Substitutions in a helical minibinder against the toxin RelE

The starting design is a 92-residue minibinder that lays two helices across a largely helical face of the addiction module toxin RelE from Methylobacteriaceae. All structures and binding outcomes here are computed predictions, with no measured affinities behind them.

Target sequence: MRIFLPLDFAKRAAKQKVTDNDLREAVARAERDLIDARLGLALIKQRIPRAGQGRSGGFRSIIVYKRGTIAIFLHLFAKNARANLTKTETQVFRDLAATLASLSDEALERVAAAQSWRRIDDGKRDDALPQ

Starting binder sequence: MTIQEYVDAIEQMDALKRIVTGYIATLSKELGEAKRAGSSQEKIDRLETQIARLNRIYRAVMAGLRILKRGYREARVETGDTDEAEAARVLA

Helix 1 of the binder supplies most of the contacts. Its D8 and E11 form salt bridges with target R12, its R18 with target D8, and its E30 with target R110, while its Q12 hydrogen-bonds to target H75. Binder L16, I19, V20 and Y23 cover a hydrophobic strip that includes target P6, F93, L96, L100 and V111. From helix 2, binder R53 and L54 rest against target T99, and I57 against target D95. Each round modifies the best design so far, and substitutions are carried forward only if they improve on it.

In round 1, the R53Q variant should bind far less tightly than the starting design. The arginine lies against target T99, whereas the shorter, neutral glutamine only grazes target D95 and T99. Binder D8 and E11 also lose their salt bridges to target R12, which suggests that the substitution alters how the whole binder sits.

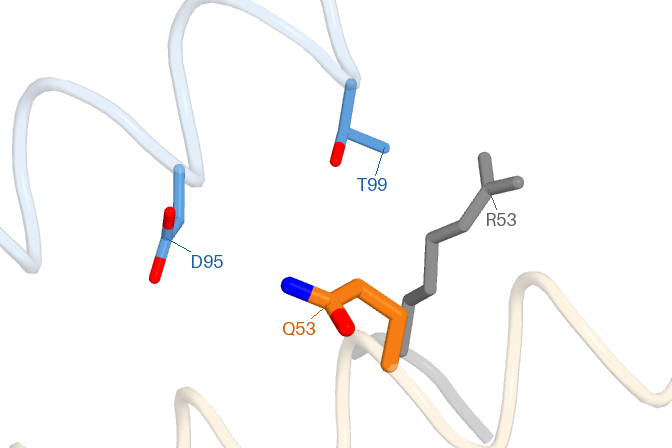
R53Q beside target D95 and T99, with the old side chain in gray, the new one in orange and target residues in blue. Dashes in these pictures mark polar contacts in a single prediction; the text counts only contacts that most of the models share.

In round 2, engagement of the target by E30M/G64Y is predicted to intensify greatly. M30 trades the salt bridge for packing against target A107 and R110, and binder E33 takes over the pairing with R110. On helix 2, where glycine had no lasting contact, Y64 hydrogen-bonds to target T86 and E89 and lies against T88 and E89. Binder D8 loses its bridge to target R12. Added contact at both ends of the site plausibly explains the gain, though neither substitution can be credited alone. Both are carried forward.

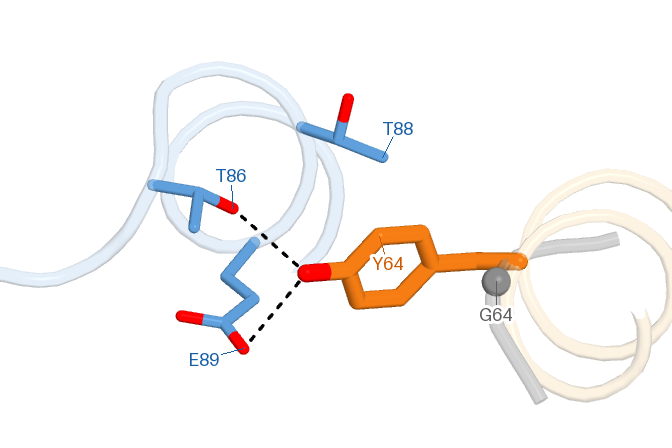
G64Y with target T86, T88 and E89.

Round 3 places A9E/M30W on the binder; predicted affinity decreases relative to the best design so far. E9 replaces a marginal contact with a salt bridge to target R82, but sits near the like charge of target E89. W30 keeps the methionine's partners and adds target V111, while binder T26 loses target R110 and binder V61 loses target V92. Either charge repulsion or the bulky indole could be responsible.

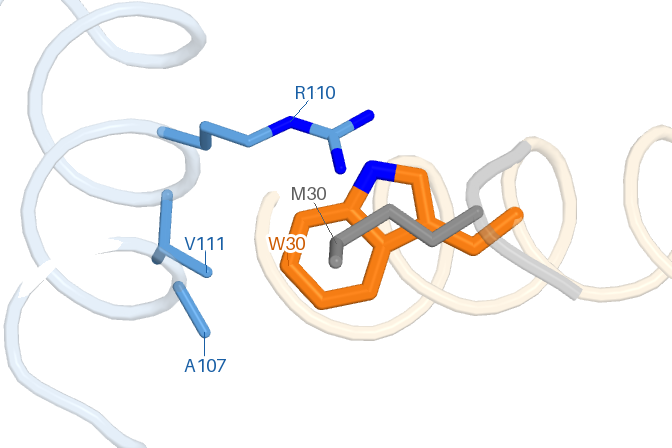
M30W with target A107, R110 and V111.

With L16F/G22Y included in round 4, the binder is expected to underperform the best design so far by a wide margin. F16 reaches beyond target F93 to L74, V92 and L96, and Y22 presses against target Q115, which glycine hardly reached. However, binder I19 loses its backbone hydrogen bond to Q115, and binder V20 loses target L96. One or both rings may crowd neighbors that already fit.

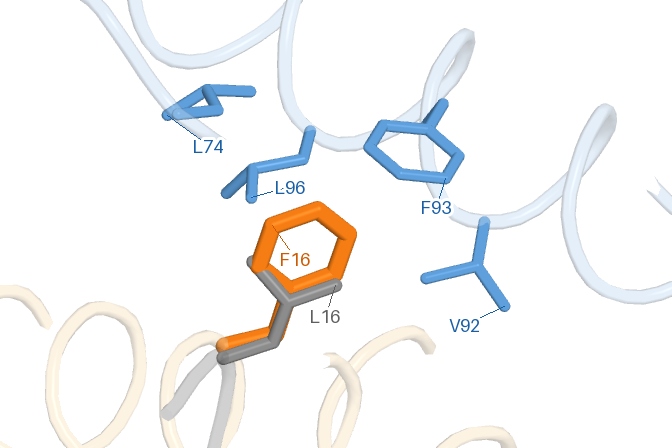
L16F among target L74, V92, F93 and L96.

The K29Q variant of round 5 should bind about as well as the best design so far. Lysine and glutamine both merely brush target R110, so the charge at this peripheral position on helix 1 appears to matter little. K29 is retained.

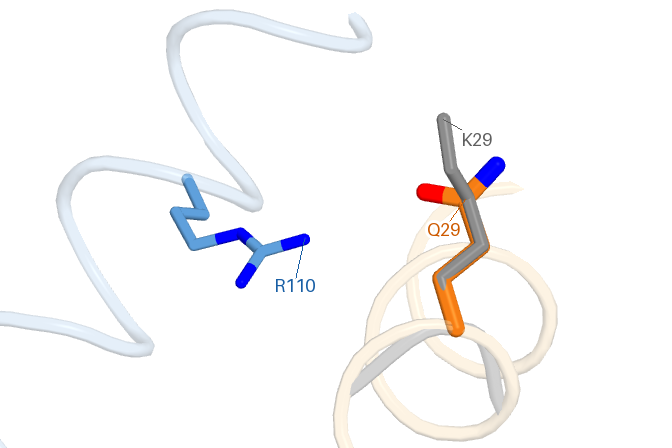
K29Q near target R110.

In round 6, engagement by Q12I/M13H is predicted to wane. I12 still lies against target H75 and F93, but cannot make the glutamine's hydrogen bonds to H75 and the backbone of target L74. H13 meets target E89 more closely than methionine did, and several contacts farther along the binder shift. Leaving polar groups on the target strand without a partner is a likely cost, although the pair does not isolate it.

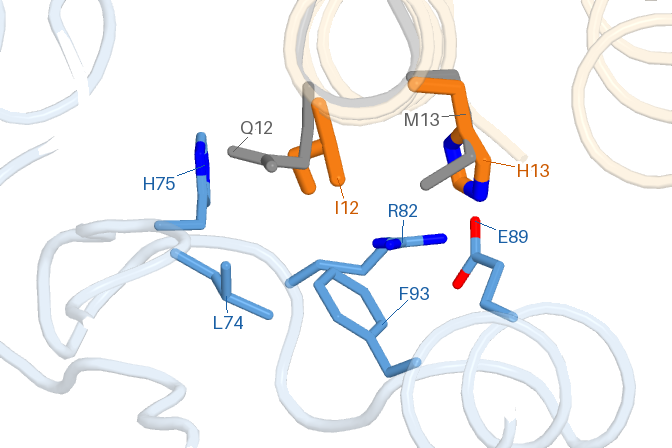
Q12I/M13H with target L74, H75, R82, E89 and F93.

Round 7 introduces I57Y; computed affinity falls sharply. In the middle of helix 2, isoleucine rests on target D95, and tyrosine extends to V92 and L96 as well. Binder Q12 loses target F93, binder Y23 loses target L96 and a hydrogen bond to the T99 backbone, and binder L27 and Q50 settle onto target L103. Such widespread rearrangement suggests that the ring is too large for this space.

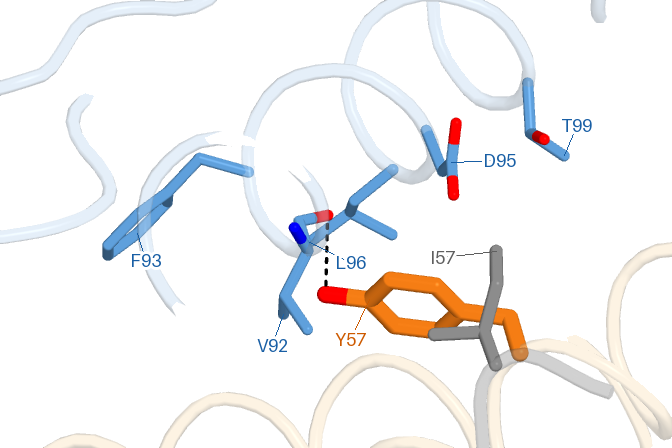
I57Y with target V92, F93, D95, L96 and T99.

With Y64R in round 8, the binder is expected to track the best design so far closely. Arginine exchanges the hydrogen bonds to target T86 and E89 for a salt bridge with E89, while approaching the positive charge of target R82. Binder V61 also loses target V92. The gains and losses seem to cancel, and Y64 stays.

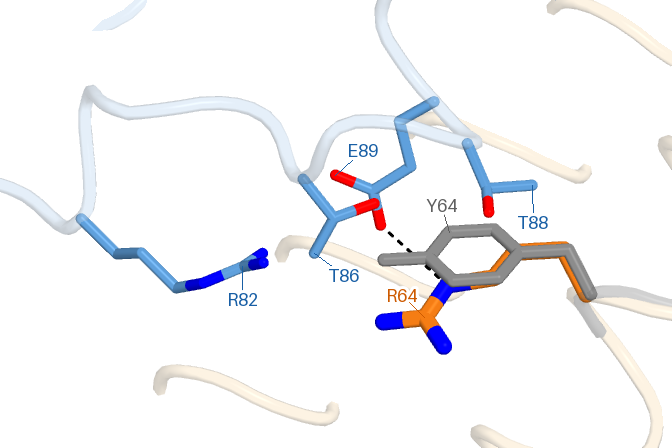
Y64R with target R82, T86, T88 and E89.

In round 9, L27E should leave binding about as tight as before. Both side chains only skim target L103 from helix 1, so the carboxylate can probably remain solvated and avoid the cost of burial.

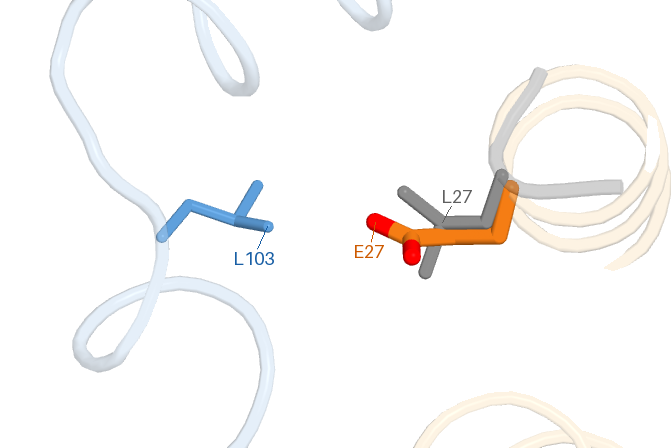
L27E near target L103.

Modelled engagement by L16M, in round 10, persists essentially unchanged. Methionine keeps the contact with target F93 and adds target L74, while binder M13 moves against target E89. A flexible hydrophobic chain of similar size seems to serve as well as leucine, but the extra contacts bring no advantage and L16 is kept.

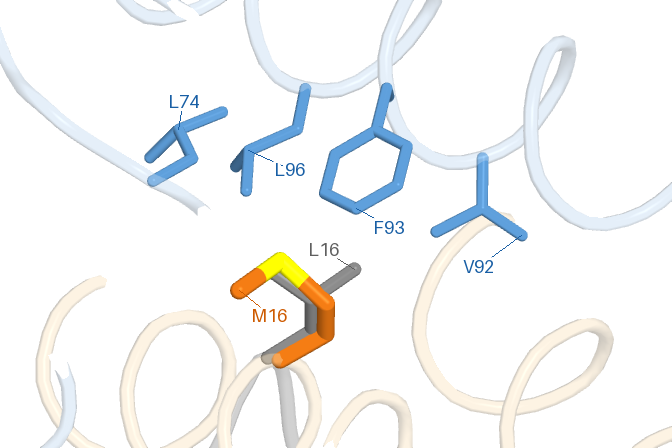
L16M among target L74, V92, F93 and L96.

Round 11 puts A60G into helix 2; predicted affinity decreases. Alanine makes only glancing contact with target V92, and glycine makes none that persists. The contacts do little to explain the decline, which may instead reflect glycine's tendency to destabilize a helix.

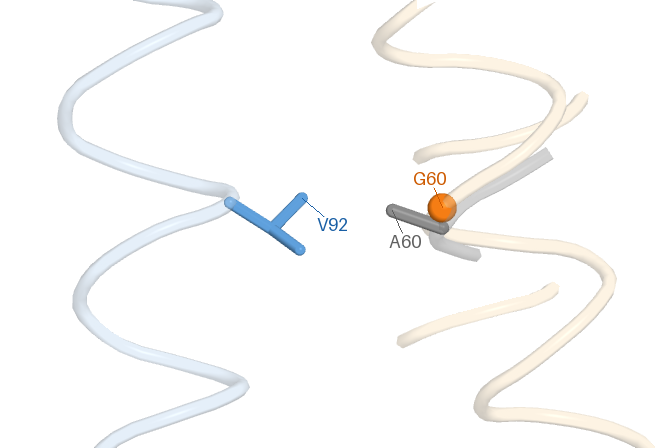
A60G near target V92.

As long as it carries R18H, the binder of round 12 is expected to underperform the best design so far. The salt bridge to target D8 becomes a hydrogen bond. Histidine is shorter than arginine and mostly uncharged at neutral pH, which probably makes it a poorer partner for the carboxylate.

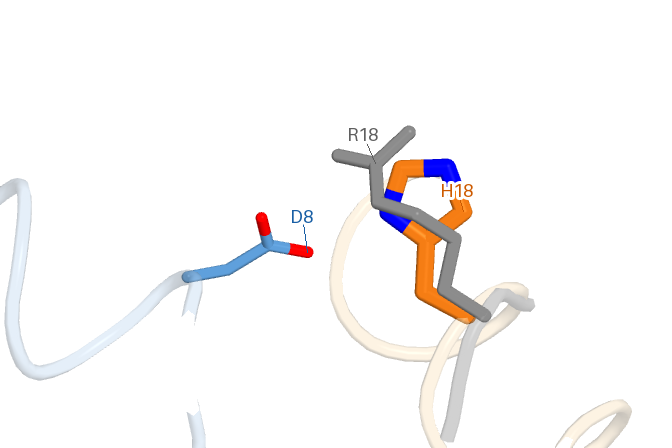
R18H opposite target D8.

In round 13, the M13E variant should bind less tightly. Methionine lightly touches target E89 and F93, whereas glutamate brings a negative charge close to E89. Repulsion is the simplest reading, and binder K29 also ends up near the like-charged target R110.

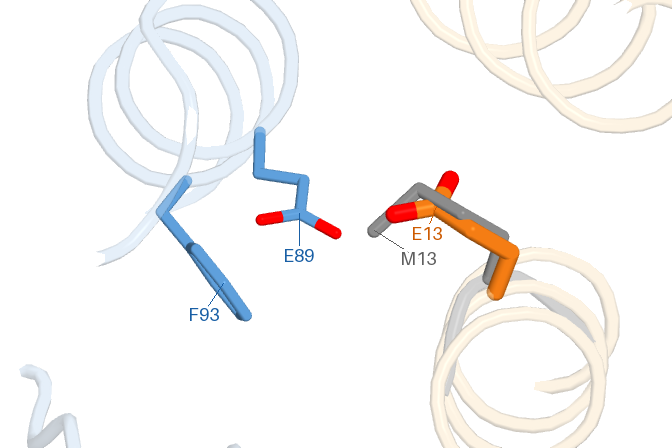
M13E with target E89 and F93.

In round 14, engagement by M1D/A60Y is predicted to wane steeply. At the binder's N terminus, D1 gives up a faint contact with target R82, while Y60, like alanine, scarcely meets target V92. These contacts do not account for so large a drop, and it cannot be assigned to either substitution.

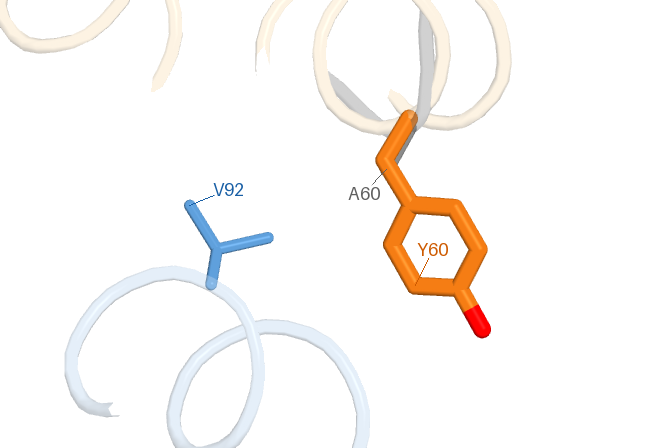
A60Y near target V92.

Round 15 introduces I19V; computed affinity decreases. In the middle of helix 1, isoleucine spans target P6 and L96 and has a backbone hydrogen bond to target Q115. Valine keeps only P6, so it appears too short to fill the site. A restored bridge from binder D8 to target R12 and a contact from binder L16 to target L96 do not make up the difference.

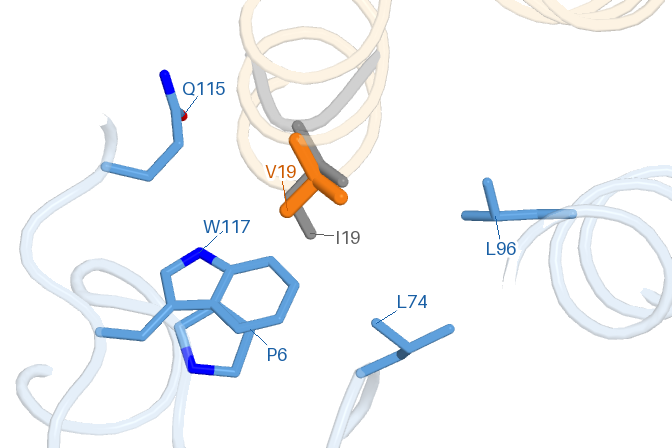
I19V with target P6, L74, L96, Q115 and W117.

With G22Y/Q50L in round 16, the binder is expected to fall short of the best design so far. Y22 again lies against target Q115, and L50 on helix 2 swaps a hydrogen bond to target S102 for nonpolar contact with L103. Binder Y23 shifts from target L96 and T99 toward W117. Both variants containing G22Y fare poorly, which casts suspicion on a ring there, but the lost hydrogen bond could also contribute.

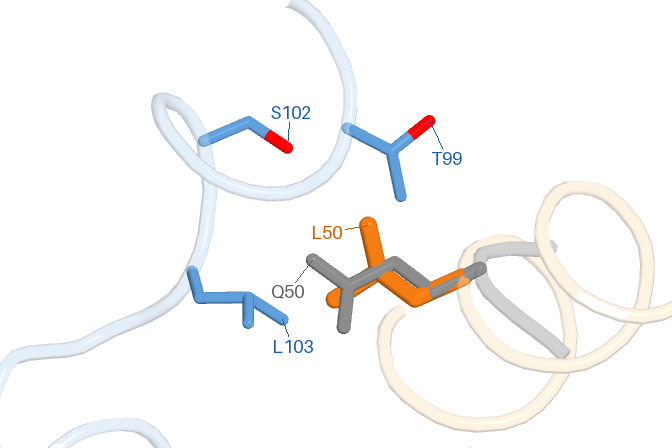
Q50L with target T99, S102 and L103.

In round 17, the Y23T variant should bind more tightly than the best design so far. Tyrosine contacts target L96, T99, L100, L103 and V111, with hydrogen bonds to T99 and L100. Threonine keeps only V111 and gains a hydrogen bond to target Q115. Meanwhile binder L27 settles on target L103, binder M30 reaches target E106, and binder K43 forms a salt bridge with E106. The smaller side chain may let this end of both helices sit closer, so the tyrosine contacts lost in earlier rounds need not explain those declines. Y23T is carried forward.

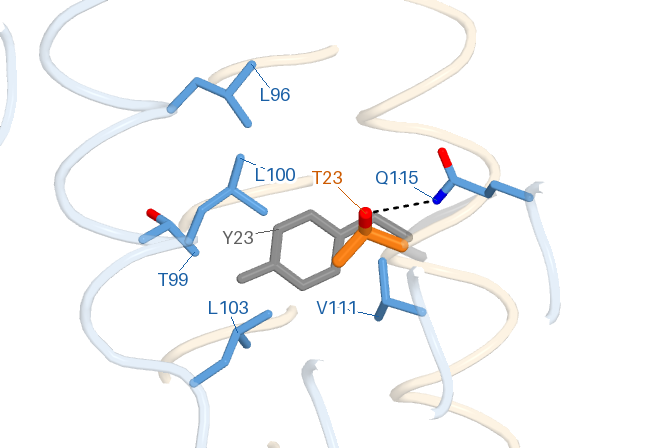
Y23T with target L96, T99, L100, L103, V111 and Q115.

In round 18, engagement by I3L is predicted to stay about the same. Neither isomer makes lasting contact with the target from the beginning of helix 1, consistent with a position outside the interface. I3 is retained.

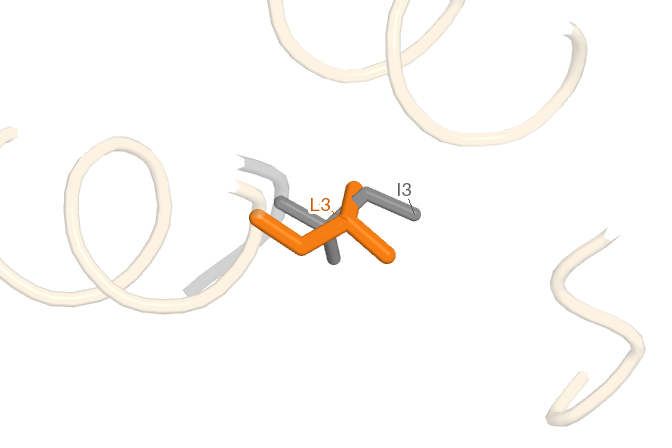
I3L, with no target residue close enough to be drawn.

The best design overall is Y23T/E30M/G64Y. It is predicted to bind far more tightly than the starting design, and its interface is modelled with confidence.

Final binder sequence: MTIQEYVDAIEQMDALKRIVTGTIATLSKMLGEAKRAGSSQEKIDRLETQIARLNRIYRAVMAYLRILKRGYREARVETGDTDEAEAARVLA

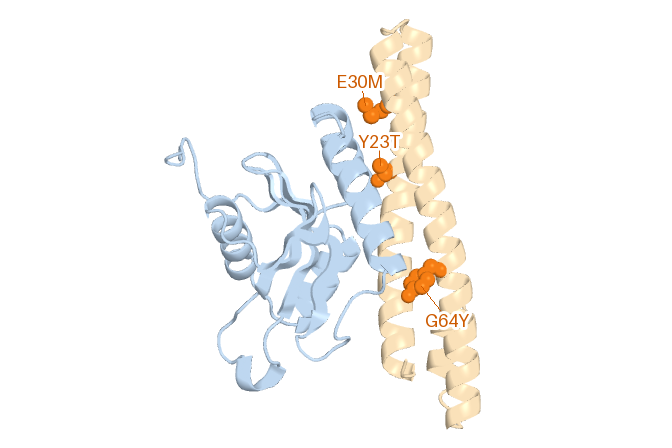
The final complex, with the target in pale blue, the binder in pale orange and the side chains that differ from the start as orange spheres.

Against this face of RelE, the predictions favor a center of medium-sized hydrophobic side chains. Binder position 16 takes leucine or methionine against target F93, position 19 prefers isoleucine to valine between target P6 and L96, and position 57 prefers isoleucine to tyrosine beside target D95. At binder position 23, a compact threonine facing target V111 and Q115 is favored over a ring. Around this center, the predictions favor matched polar partners, with binder Q12 at target H75, binder R18 at target D8, and arginine kept at binder position 53. At the ends of the site they favor binder M30, against target E106, A107 and R110, together with tyrosine or arginine at position 64 to reach target E89.

Binder positions 3, 27 and 29 tolerate the substitutions tried. The predictions argue against acidic side chains near target E89 and against glycine at binder position 60. They also disfavor large aromatic residues at binder position 57 and, on the weaker evidence of paired substitutions, at 16, 22, 30 and 60. A side chain that touches more of this target often disturbs its neighbors, so each substitution is best judged by its effect on the whole modelled interface.